The surface this binder covers is a stretch of beta strands and adjoining loops, where hydrophobic side chains sit beside acidic ones. It belongs to a cupin type-2 domain-containing protein from the Terrabacteria group, and our binder is a nanobody. Nothing here has been measured: every structure and every outcome is a computed prediction.

Here is the target: MHREELMSTPQSWAGIVRTPPGSASGWHHHGEYDSYIYGISGKTRLEFGPGGKESLEGEPGDVLYIPKGIVHRELALGSEEGAAFLVRVGKGEPVINVDGPDE

And here is the starting nanobody: QVQLQESGGGLVQAGGSLRLSCAASGTISRGNAMGWYRQAPGKERELVAGIRGLGKTDYADSVKGRFTISRDNAKNTVYLQMNSLKPEDTAVYYCAVPVLGGFSSGGSADYWGQGTQVTVSS

Predicted structure:
Amino acid sequence: MHREELMSTPQSWAGIVRTPPGSASGWHHHGEYDSYIYGISGKTRLEFGPGGKESLEGEPGDVLYIPKGIVHRELALGSEEGAAFLVRVGKGEPVINVDGPDE
Amino acid sequence: QVQLQESGGGLVQAGGSLRLSCAASGTISRGNAMGWYRQAPGKERELVAGIRGLGKTDYADSVKGRFTISRDNAKNTVYLQMNSLKPEDTAVYYCAVPVLGGFSSGGSADYWGQGTQVTVSS
Repeated sequence: MHREELMSTPQSWAGIVRTPPGSASGWHHHGEYDSYIYGISGKTRLEFGPGGKESLEGEPGDVLYIPKGIVHRELALGSEEGAAFLVRVGKGEPVINVDGPDE
Repeated sequence: QVQLQESGGGLVQAGGSLRLSCAASGTISRGNAMGWYRQAPGKERELVAGIRGLGKTDYADSVKGRFTISRDNAKNTVYLQMNSLKPEDTAVYYCAVPVLGGFSSGGSADYWGQGTQVTVSS
């Protein structure tokens, strides 16, 4: 995963995130940041909720929103590199890795 | 906090039409998805139609070609035009703001309306 910063303020970060095809993140949350995600290319699945059993998929042009503290992971689907415009609003550590969601 | 108020339900004969409205108050503008779910007696609540912040729509297979979801951003209102109604469309219809801006496999929502009854007689 590659993050390219486009702009930032003391309360926000905006940039392009690129994800290799077929890759998956670990389970994490964004602490005190809310995250807004606009898909540019590729298809992504988000997994979340109790036991990680709830999911949704984002395609180019979709807008997704991840509230602060929500444990999730993303999977890049298909053979194309994933790209998204990401805005984070908040403070503190932006990525906090965890073992998984609660049951 | 968001409050959702449905209206437009009622009794209609099969083949008829209804238009549901969902007026929203609070912070649900641009980027938020909104949708209509329904729950018939003895059945689980199911997604009927959804609209995302940039206008992409999603429909259940059972309503494709008959129902149309639309949004009036100036009025902060989402509509469901229901045409060619069938008795199996009888249900309580709920307006919702789904989690994470998308329509998840579990059908989770951050906010639900109170519901409006639609009854289609044969």

Numbering runs sequentially along each chain, without an antibody scheme. At the outset, the binder's CDR3 lies against target Phe48, Leu56 and Tyr65 and hydrogen-bonds to Glu54, Ser55 and Tyr65. Its CDR2 meets target Tyr38 and forms salt bridges with Glu59 and Asp62. This design is our current lead, and each trial builds on whichever design holds that place.

## Trial 1: L100Y, G101L, S104Y

Honestly, the L100Y, G101L, S104Y mutant looks like a big step backward in predicted binding. In the current lead, these CDR3 residues fit closely: Leu100 nestles against target Phe48, Leu56 and Tyr65, Gly101 grazes Val63 and Leu64, and Ser104 hydrogen-bonds to Glu54. The variant cannot be placed reliably on the target. Crowding is plausible, since all three residues grow.

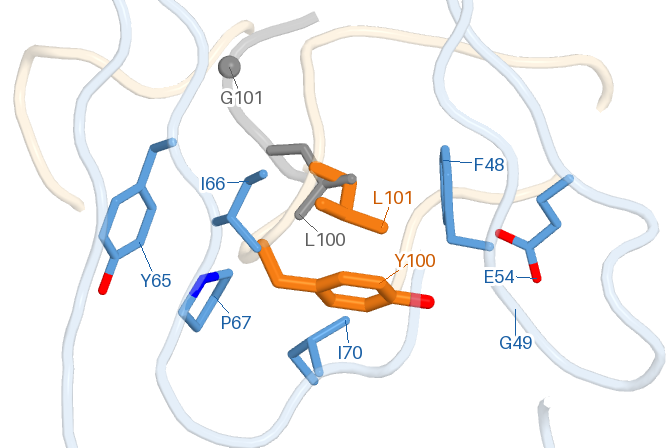
L100Y and G101L near target Phe48, Tyr65 and Pro67, with old side chains gray, new ones orange and target residues blue. Each close-up shows one of several predicted models, with close polar atoms joined by dashes; the text counts only contacts that most of the models share.

## Trial 2: G101I, S105F

With G101I and S105F, predicted affinity falls steeply. Binder Ser105 normally holds the backbone of target Ser55 through both its own backbone and its hydroxyl. Phenylalanine lacks that hydroxyl, while isoleucine puts a stiff, branched residue beside target Val63. No trustworthy complex emerges, and either substitution could be responsible.

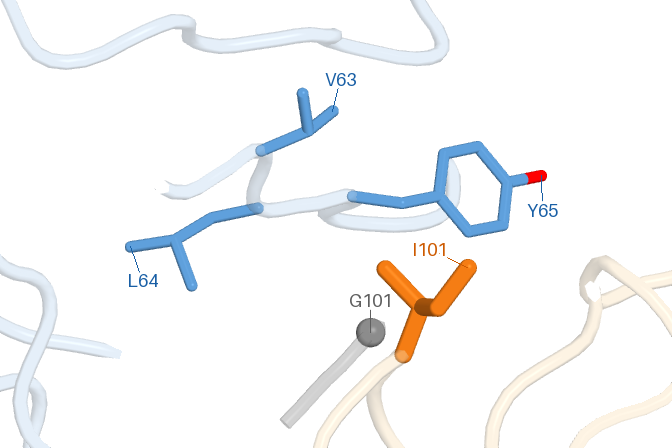
G101I beside target Val63, Leu64 and Tyr65.

## Trial 3: G31I, S104F, G106R

Together, G31I, S104F and G106R make the binder bind worse in the prediction. Its Gly31, in CDR1, has no lasting contact to lose, and Gly106 only skims target Glu54. Arginine might in principle pair with that acid, but phenylalanine removes the hydroxyl that binder Ser104 offers it. The variant's placement is too uncertain to show either effect.

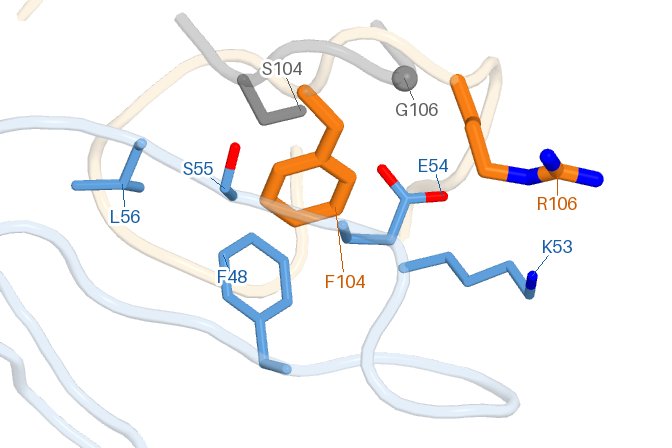
S104F and G106R near target Phe48, Glu54 and Leu56.

## Trial 4: G31W, K56N, S104H

G31W, K56N and S104H are predicted to weaken binding greatly. Binder Lys56, in CDR2, forms salt bridges with target Glu59 and Asp62, which neutral asparagine cannot do. Meanwhile, rings replace the binder's small Gly31 and Ser104. There is no dependable model to inspect, so lost charge and added bulk both remain suspects.

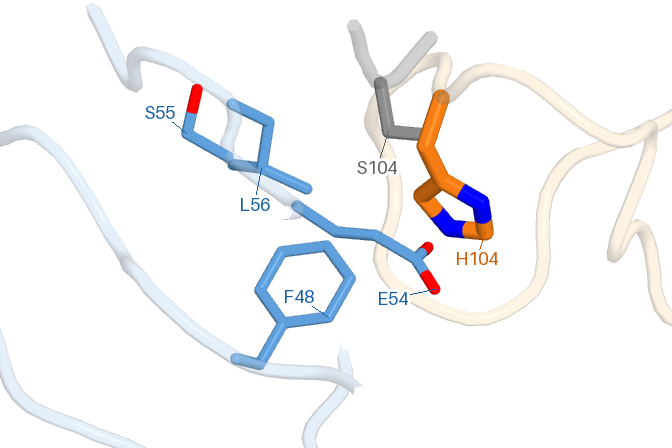
S104H among target Phe48, Glu54, Ser55 and Leu56.

## Trial 5: L100I, S105T

Predicted binding after L100I and S105T: much reduced. These look like gentle substitutions, yet the binder no longer finds a convincing position. Both original residues make backbone hydrogen bonds, Leu100 with target Tyr65 and Ser105 with target Ser55. Threonine keeps a hydroxyl, whereas isoleucine moves the branch point toward the backbone and may fit less well against target Phe48 and Leu56.

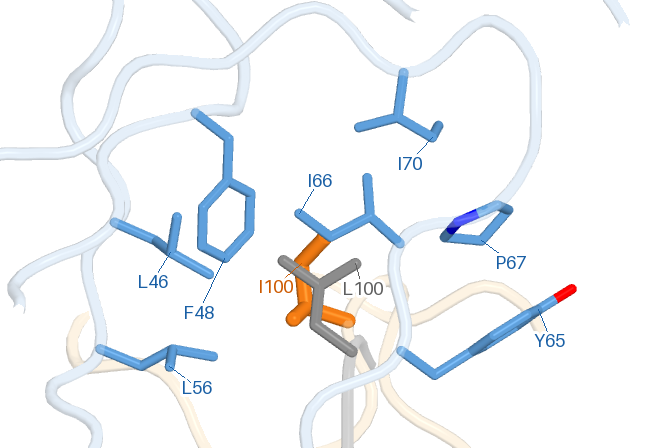
L100I near target Phe48, Leu56 and Tyr65.

## Trial 6: G101N, G102L

Against the current lead, the G101N, G102L variant wins on predicted affinity by a wide margin. Both binder glycines only brushed the target. Now Asn101 hydrogen-bonds to the backbone of target Val63, and Leu102 rests against Leu56, Asp62 and Leu64. Burying leucine among leucines, with a polar link alongside, probably outweighs the losses: binder Lys56 releases Asp62, and binder Ser104 leaves target Leu56. Both substitutions are carried forward.

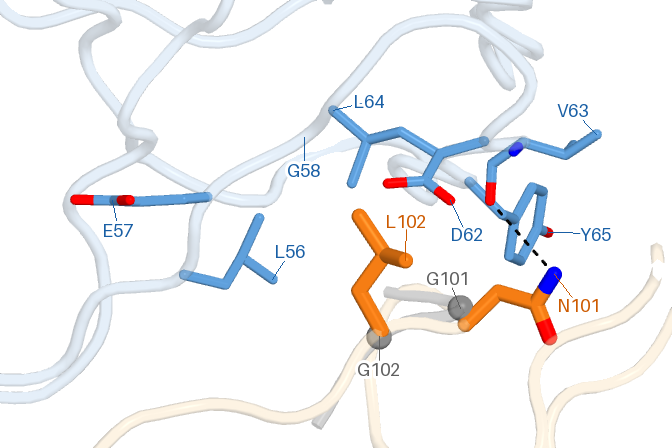
G101N and G102L beside target Leu56, Asp62, Val63 and Leu64.

## Trial 7: L100F, F103Y

The L100F, F103Y mutant looks like a major step backward in the model. Binder Phe100 keeps the backbone bond to target Tyr65, trades packing against that residue for Leu46, Ile66, Pro67 and Ile70, and still meets Phe48 and Leu56. Binder Tyr103 grazes Leu56, just as phenylalanine did. Binder Leu102 loses Asp62, while Gly107 gains a bond to Glu54. The contacts do not explain so large a drop: touching more of the target need not mean fitting it better.

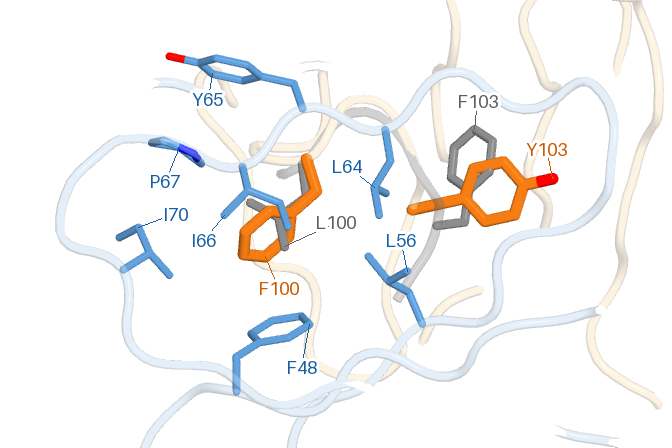
L100F and F103Y with target Phe48, Leu56, Tyr65 and Ile70.

## Trial 8: R52K, N101G, G106S

With R52K, N101G and G106S, computed affinity drops sharply. In CDR2, Lys52 keeps arginine's salt bridge to target Asp62 but not its packing. Binder Gly101 gives up the bond to Val63, and Ser106 makes no lasting contact. Binder Ser104 also lets go of target Phe48 and Glu54. CDR2 gains a Leu54 contact with target Val63 and a Lys56 bridge to Asp62, apparently too little to offset a loosened CDR3.

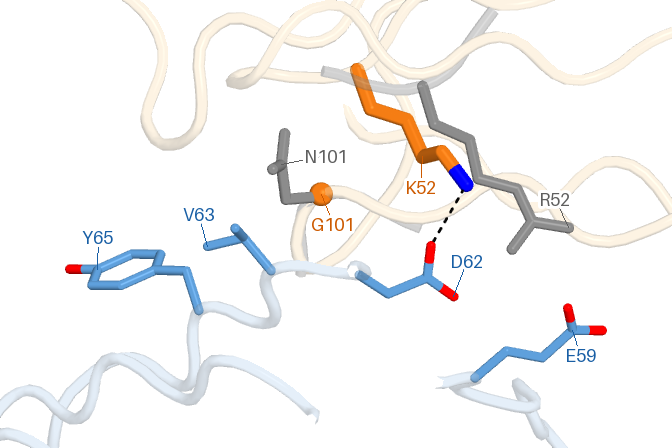
R52K and N101G near target Glu59, Asp62 and Val63.

## Trial 9: L100A, S105G

L100A and S105G make the design a far poorer binder, as predicted, and leave its position unresolved. Alanine cannot span the space that binder Leu100 fills between target Phe48, Leu56 and Tyr65. Glycine removes the hydroxyl that bonds to target Ser55 and adds flexibility. Backbone bonds remain chemically possible, but they may need these side chains to hold them in place.

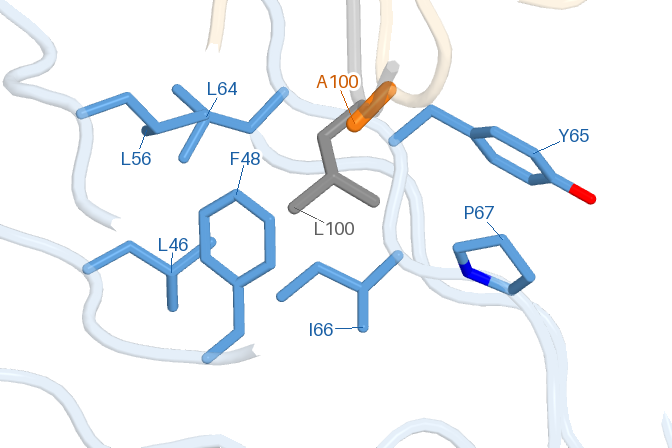
L100A facing target Phe48, Leu56, Leu64 and Tyr65.

## Trial 10: L100G, S108A

L100G with S108A severely weakens modelled binding. The binder loses its whole side chain at position 100, along with the Ser108 hydroxyl that bonds to target Glu54. Again no credible complex forms. An unfilled hydrophobic patch would explain this and the alanine result alike, though each came with a lost hydroxyl.

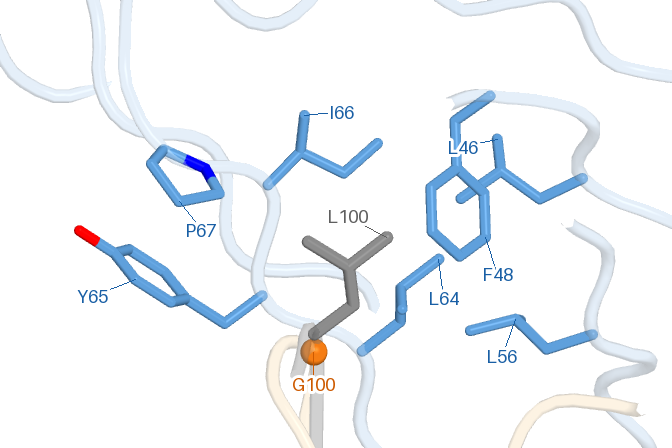
L100G facing target Phe48, Leu56 and Tyr65.

## Trial 11: N101D, G107A

Expected binding after N101D and G107A: greatly reduced. Binder Asp101 loses the bond to the backbone of target Val63, and Leu100 slips off Tyr65. Binder Ala107 skims Glu54 much as glycine did. Asparagine can donate a hydrogen bond where charged aspartate cannot, and this surface is already acidic. That is a reasonable explanation, although the alanine may contribute too.

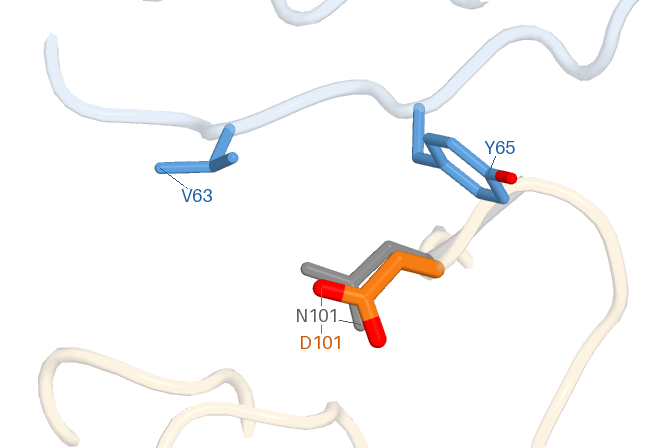
N101D next to target Val63 and Tyr65.

## Trial 12: S104I, S105D

Against the current lead, the S104I, S105D variant loses heavily on predicted affinity, with no reliable arrangement to examine. Binder Ser104 was touching target Phe48 and bonding to Glu54, while Ser105 held the Ser55 backbone. Isoleucine adds bulk, and aspartate brings negative charge close to Glu54. Either could unsettle this part of CDR3.

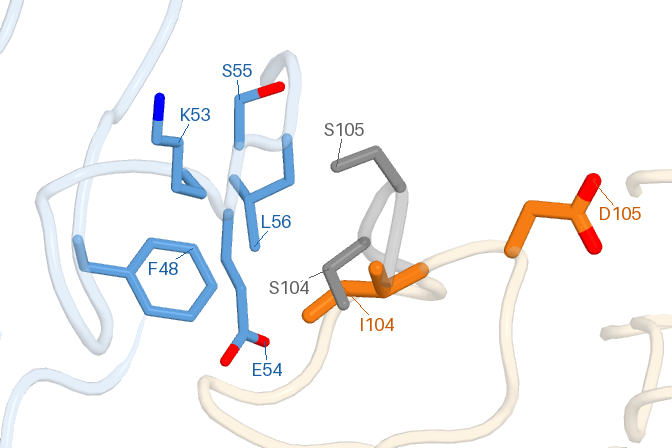
S104I and S105D near target Phe48, Glu54 and Ser55.

## Trial 13: R30I, S105T, A109Y

The R30I, S105T, A109Y mutant looks like an improvement in predicted binding. Binder position 30, in CDR1, stays clear of the target. Thr105 preserves serine's bonds to target Ser55, so threonine can be accommodated, which casts suspicion on L100I in trial 5. Binder Tyr109 reaches target Phe48, Gly49 and Ile70, where alanine had no stable contact.

The rest of CDR3 adjusts: Leu100 gains target Leu64, Gly107 bonds to Glu54 and Ser108 meets Pro50, while Val99 leaves Phe48 and Ser104 leaves Glu54. The new ring covering hydrophobic surface is an attractive explanation, but it is not tested alone. All three substitutions join the current lead.

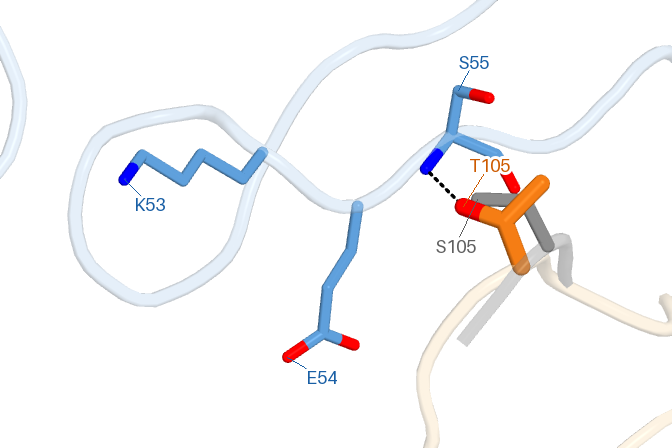
S105T alongside target Lys53, Glu54 and Ser55.

## Trial 14: R52L, F103W, G107D

With R52L, F103W and G107D, predicted affinity plunges, and the binding position becomes uncertain. Binder Arg52 now bridges target Glu59 and Asp62, which leucine cannot do. Tryptophan enlarges binder Phe103, which only brushes Leu56. Aspartate at 107 puts an acid where the binder's backbone bonds to Glu54. The charge changes both seem ill suited to this surface.

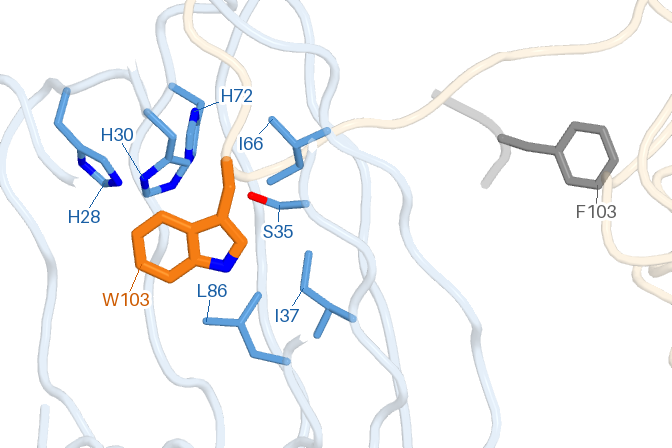
F103W, with the variant laid onto the earlier design's pose, near target His28, His30, Ile37 and His72.

## Trial 15: F103D, G107Q

F103D and G107Q make the binder bind far worse in the calculation, which yields no convincing complex. Binder Phe103 has little direct contact, but its ring might support the loop's shape, and aspartate adds another acid. Glutamine may restrict the backbone conformation that lets binder Gly107 reach target Glu54.

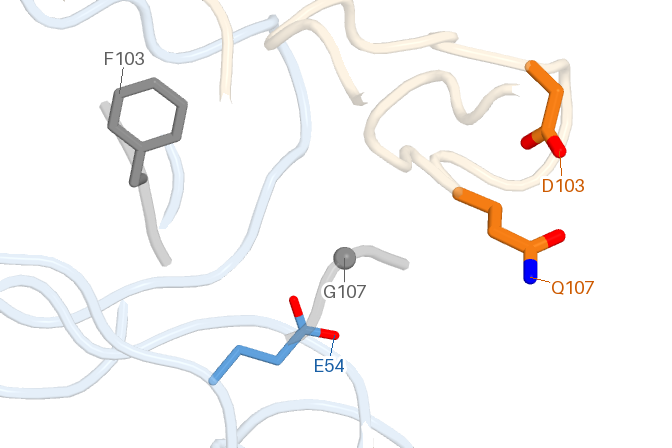
F103D and G107Q, with the variant laid onto the earlier design's pose, shown with target Glu54.

## Trial 16: L102A, Y109V

L102A and Y109V are predicted to weaken binding substantially. Binder Ala102 keeps target Leu56 but no longer reaches Asp62 or Leu64, and Val109 loses all of tyrosine's contacts. Binder Leu100, Gly107 and Ser108 also give up the contacts gained in trial 13. Val99 returns to target Phe48 and binder Lys56 bonds to the Pro60 backbone, but these seem poor compensation for uncovering hydrophobic surface.

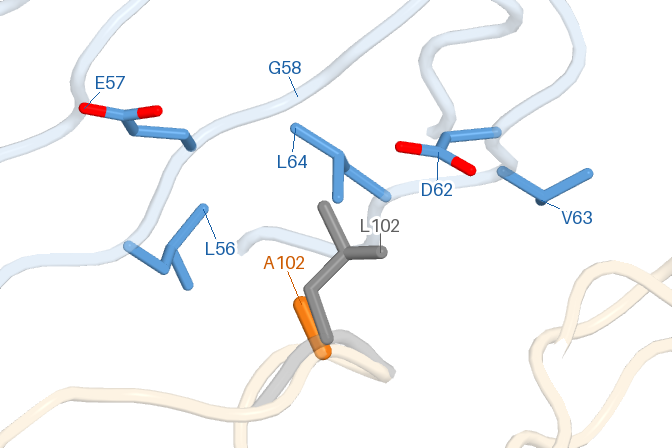
L102A beside target Leu56, Asp62 and Leu64.

## Trial 17: R52V, F103R

Modelled binding after R52V and F103R: sharply reduced, with no secure placement. Valine removes the binder's Arg52 bridges to target Glu59 and Asp62. The new arginine at 103 restores the net charge, but presumably in the wrong place, and at the cost of the phenylalanine ring.

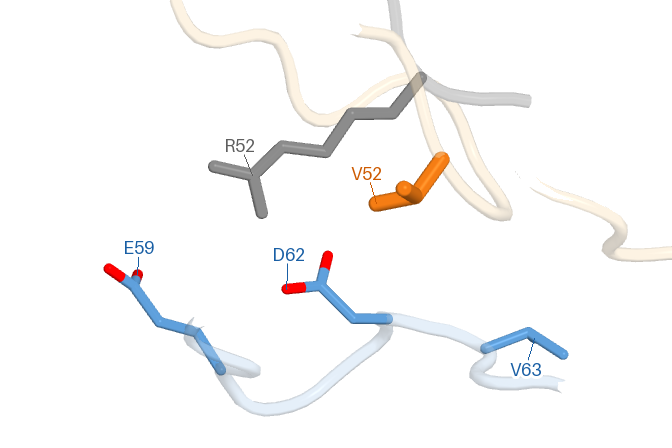
R52V facing target Glu59, Asp62 and Val63.

## Trial 18: S104L, G107A

Against the current lead, the S104L, G107A variant falls far behind on predicted affinity. Binder Leu104 adds target Leu56 to serine's contact with Phe48. However, Ala107 loses the backbone bond to Glu54, binder Leu100 leaves Tyr65 and Ser108 leaves Pro50. That same Tyr65 contact vanished with G107A in trial 11, hinting that this glycine helps seat the whole loop.

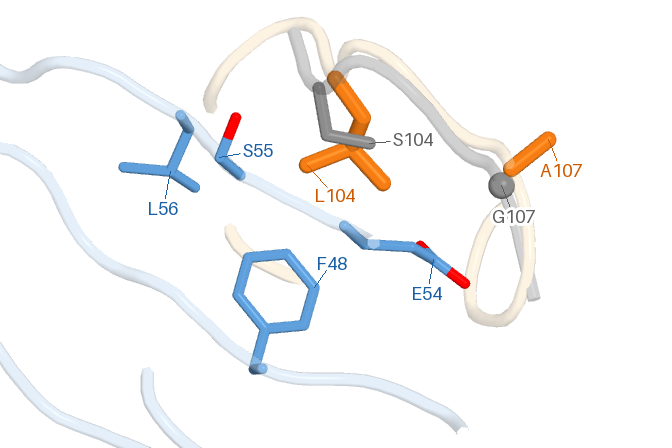
S104L and G107A near target Phe48, Glu54 and Leu56.

## Trial 19: T57I, D110A

Honestly, the T57I, D110A mutant looks like an improvement in computed binding. Neither binder position, 57 in CDR2 or 110 in CDR3, holds a contact before or after. Binder Leu54 gains target Val63, while Asn101 loses its Val63 bond, Ser108 leaves Pro50 and Tyr109 leaves Gly49. These contacts do not explain the gain, though removing an acid may ease repulsion from the acidic surface. Both substitutions are kept.

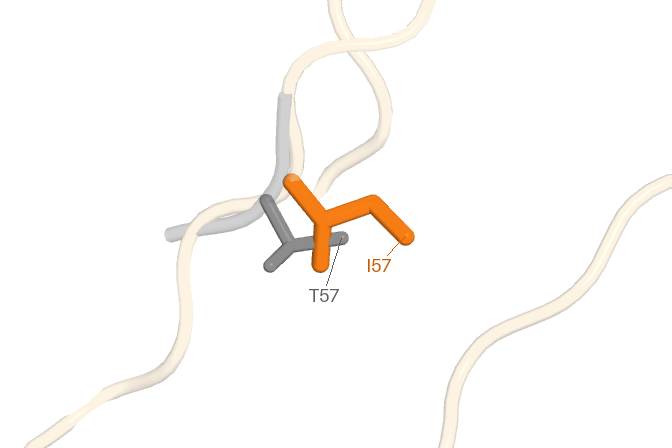
T57I, with no target residue close enough to be drawn.

## What this target wants

The best design overall carries R30I, T57I, G101N, G102L, S105T, A109Y and D110A. It is predicted to bind far better than the starting nanobody, with a confidently modelled interface.

Its sequence is: QVQLQESGGGLVQAGGSLRLSCAASGTISIGNAMGWYRQAPGKERELVAGIRGLGKIDYADSVKGRFTISRDNAKNTVYLQMNSLKPEDTAVYYCAVPVLNLFSTGGSYAYWGQGTQVTVSS

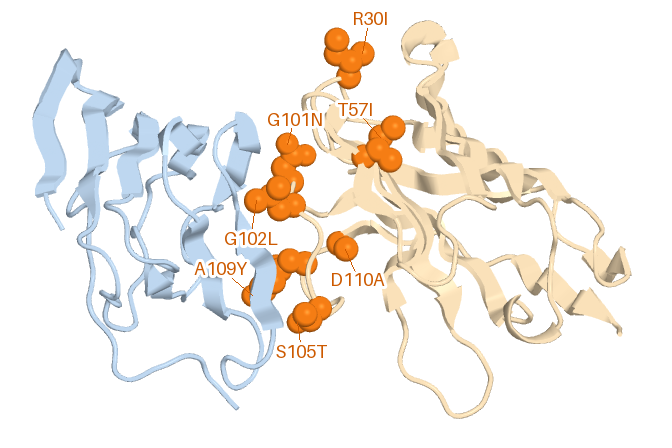
The whole final complex, with the target pale blue, the binder pale orange and side chains that differ from the start as orange spheres.

Because substitutions always came in groups, the lessons for single positions are inferences. The predictions favor a CDR3 that covers the target's hydrophobic patch: Leu100 against Phe48, Leu56, Leu64, Tyr65 and Pro67, Leu102 against Leu56 and Leu64, and Tyr109 against Phe48 and Ile70. Every variant replacing Leu100 fares worse, whether the newcomer is larger, smaller or merely branched differently.

Around that core, they favor binder backbone bonds to target Tyr65, Ser55 and Glu54, supported by small residues: serine at 104 and 108, serine or threonine at 105, and glycine at 107. They also favor keeping binder Phe103 and Asn101, although the asparagine's hydrogen bond is absent from the final model. In CDR2, they favor positive charge, with Arg52 facing target Glu59 and Asp62 and Lys56 facing Glu59.

What the predictions suggest avoiding is new acidic residues in CDR3, bulk at binder positions 104 and 107, loss of the CDR2 charges, and any trimming of the side chains that cover the hydrophobic patch.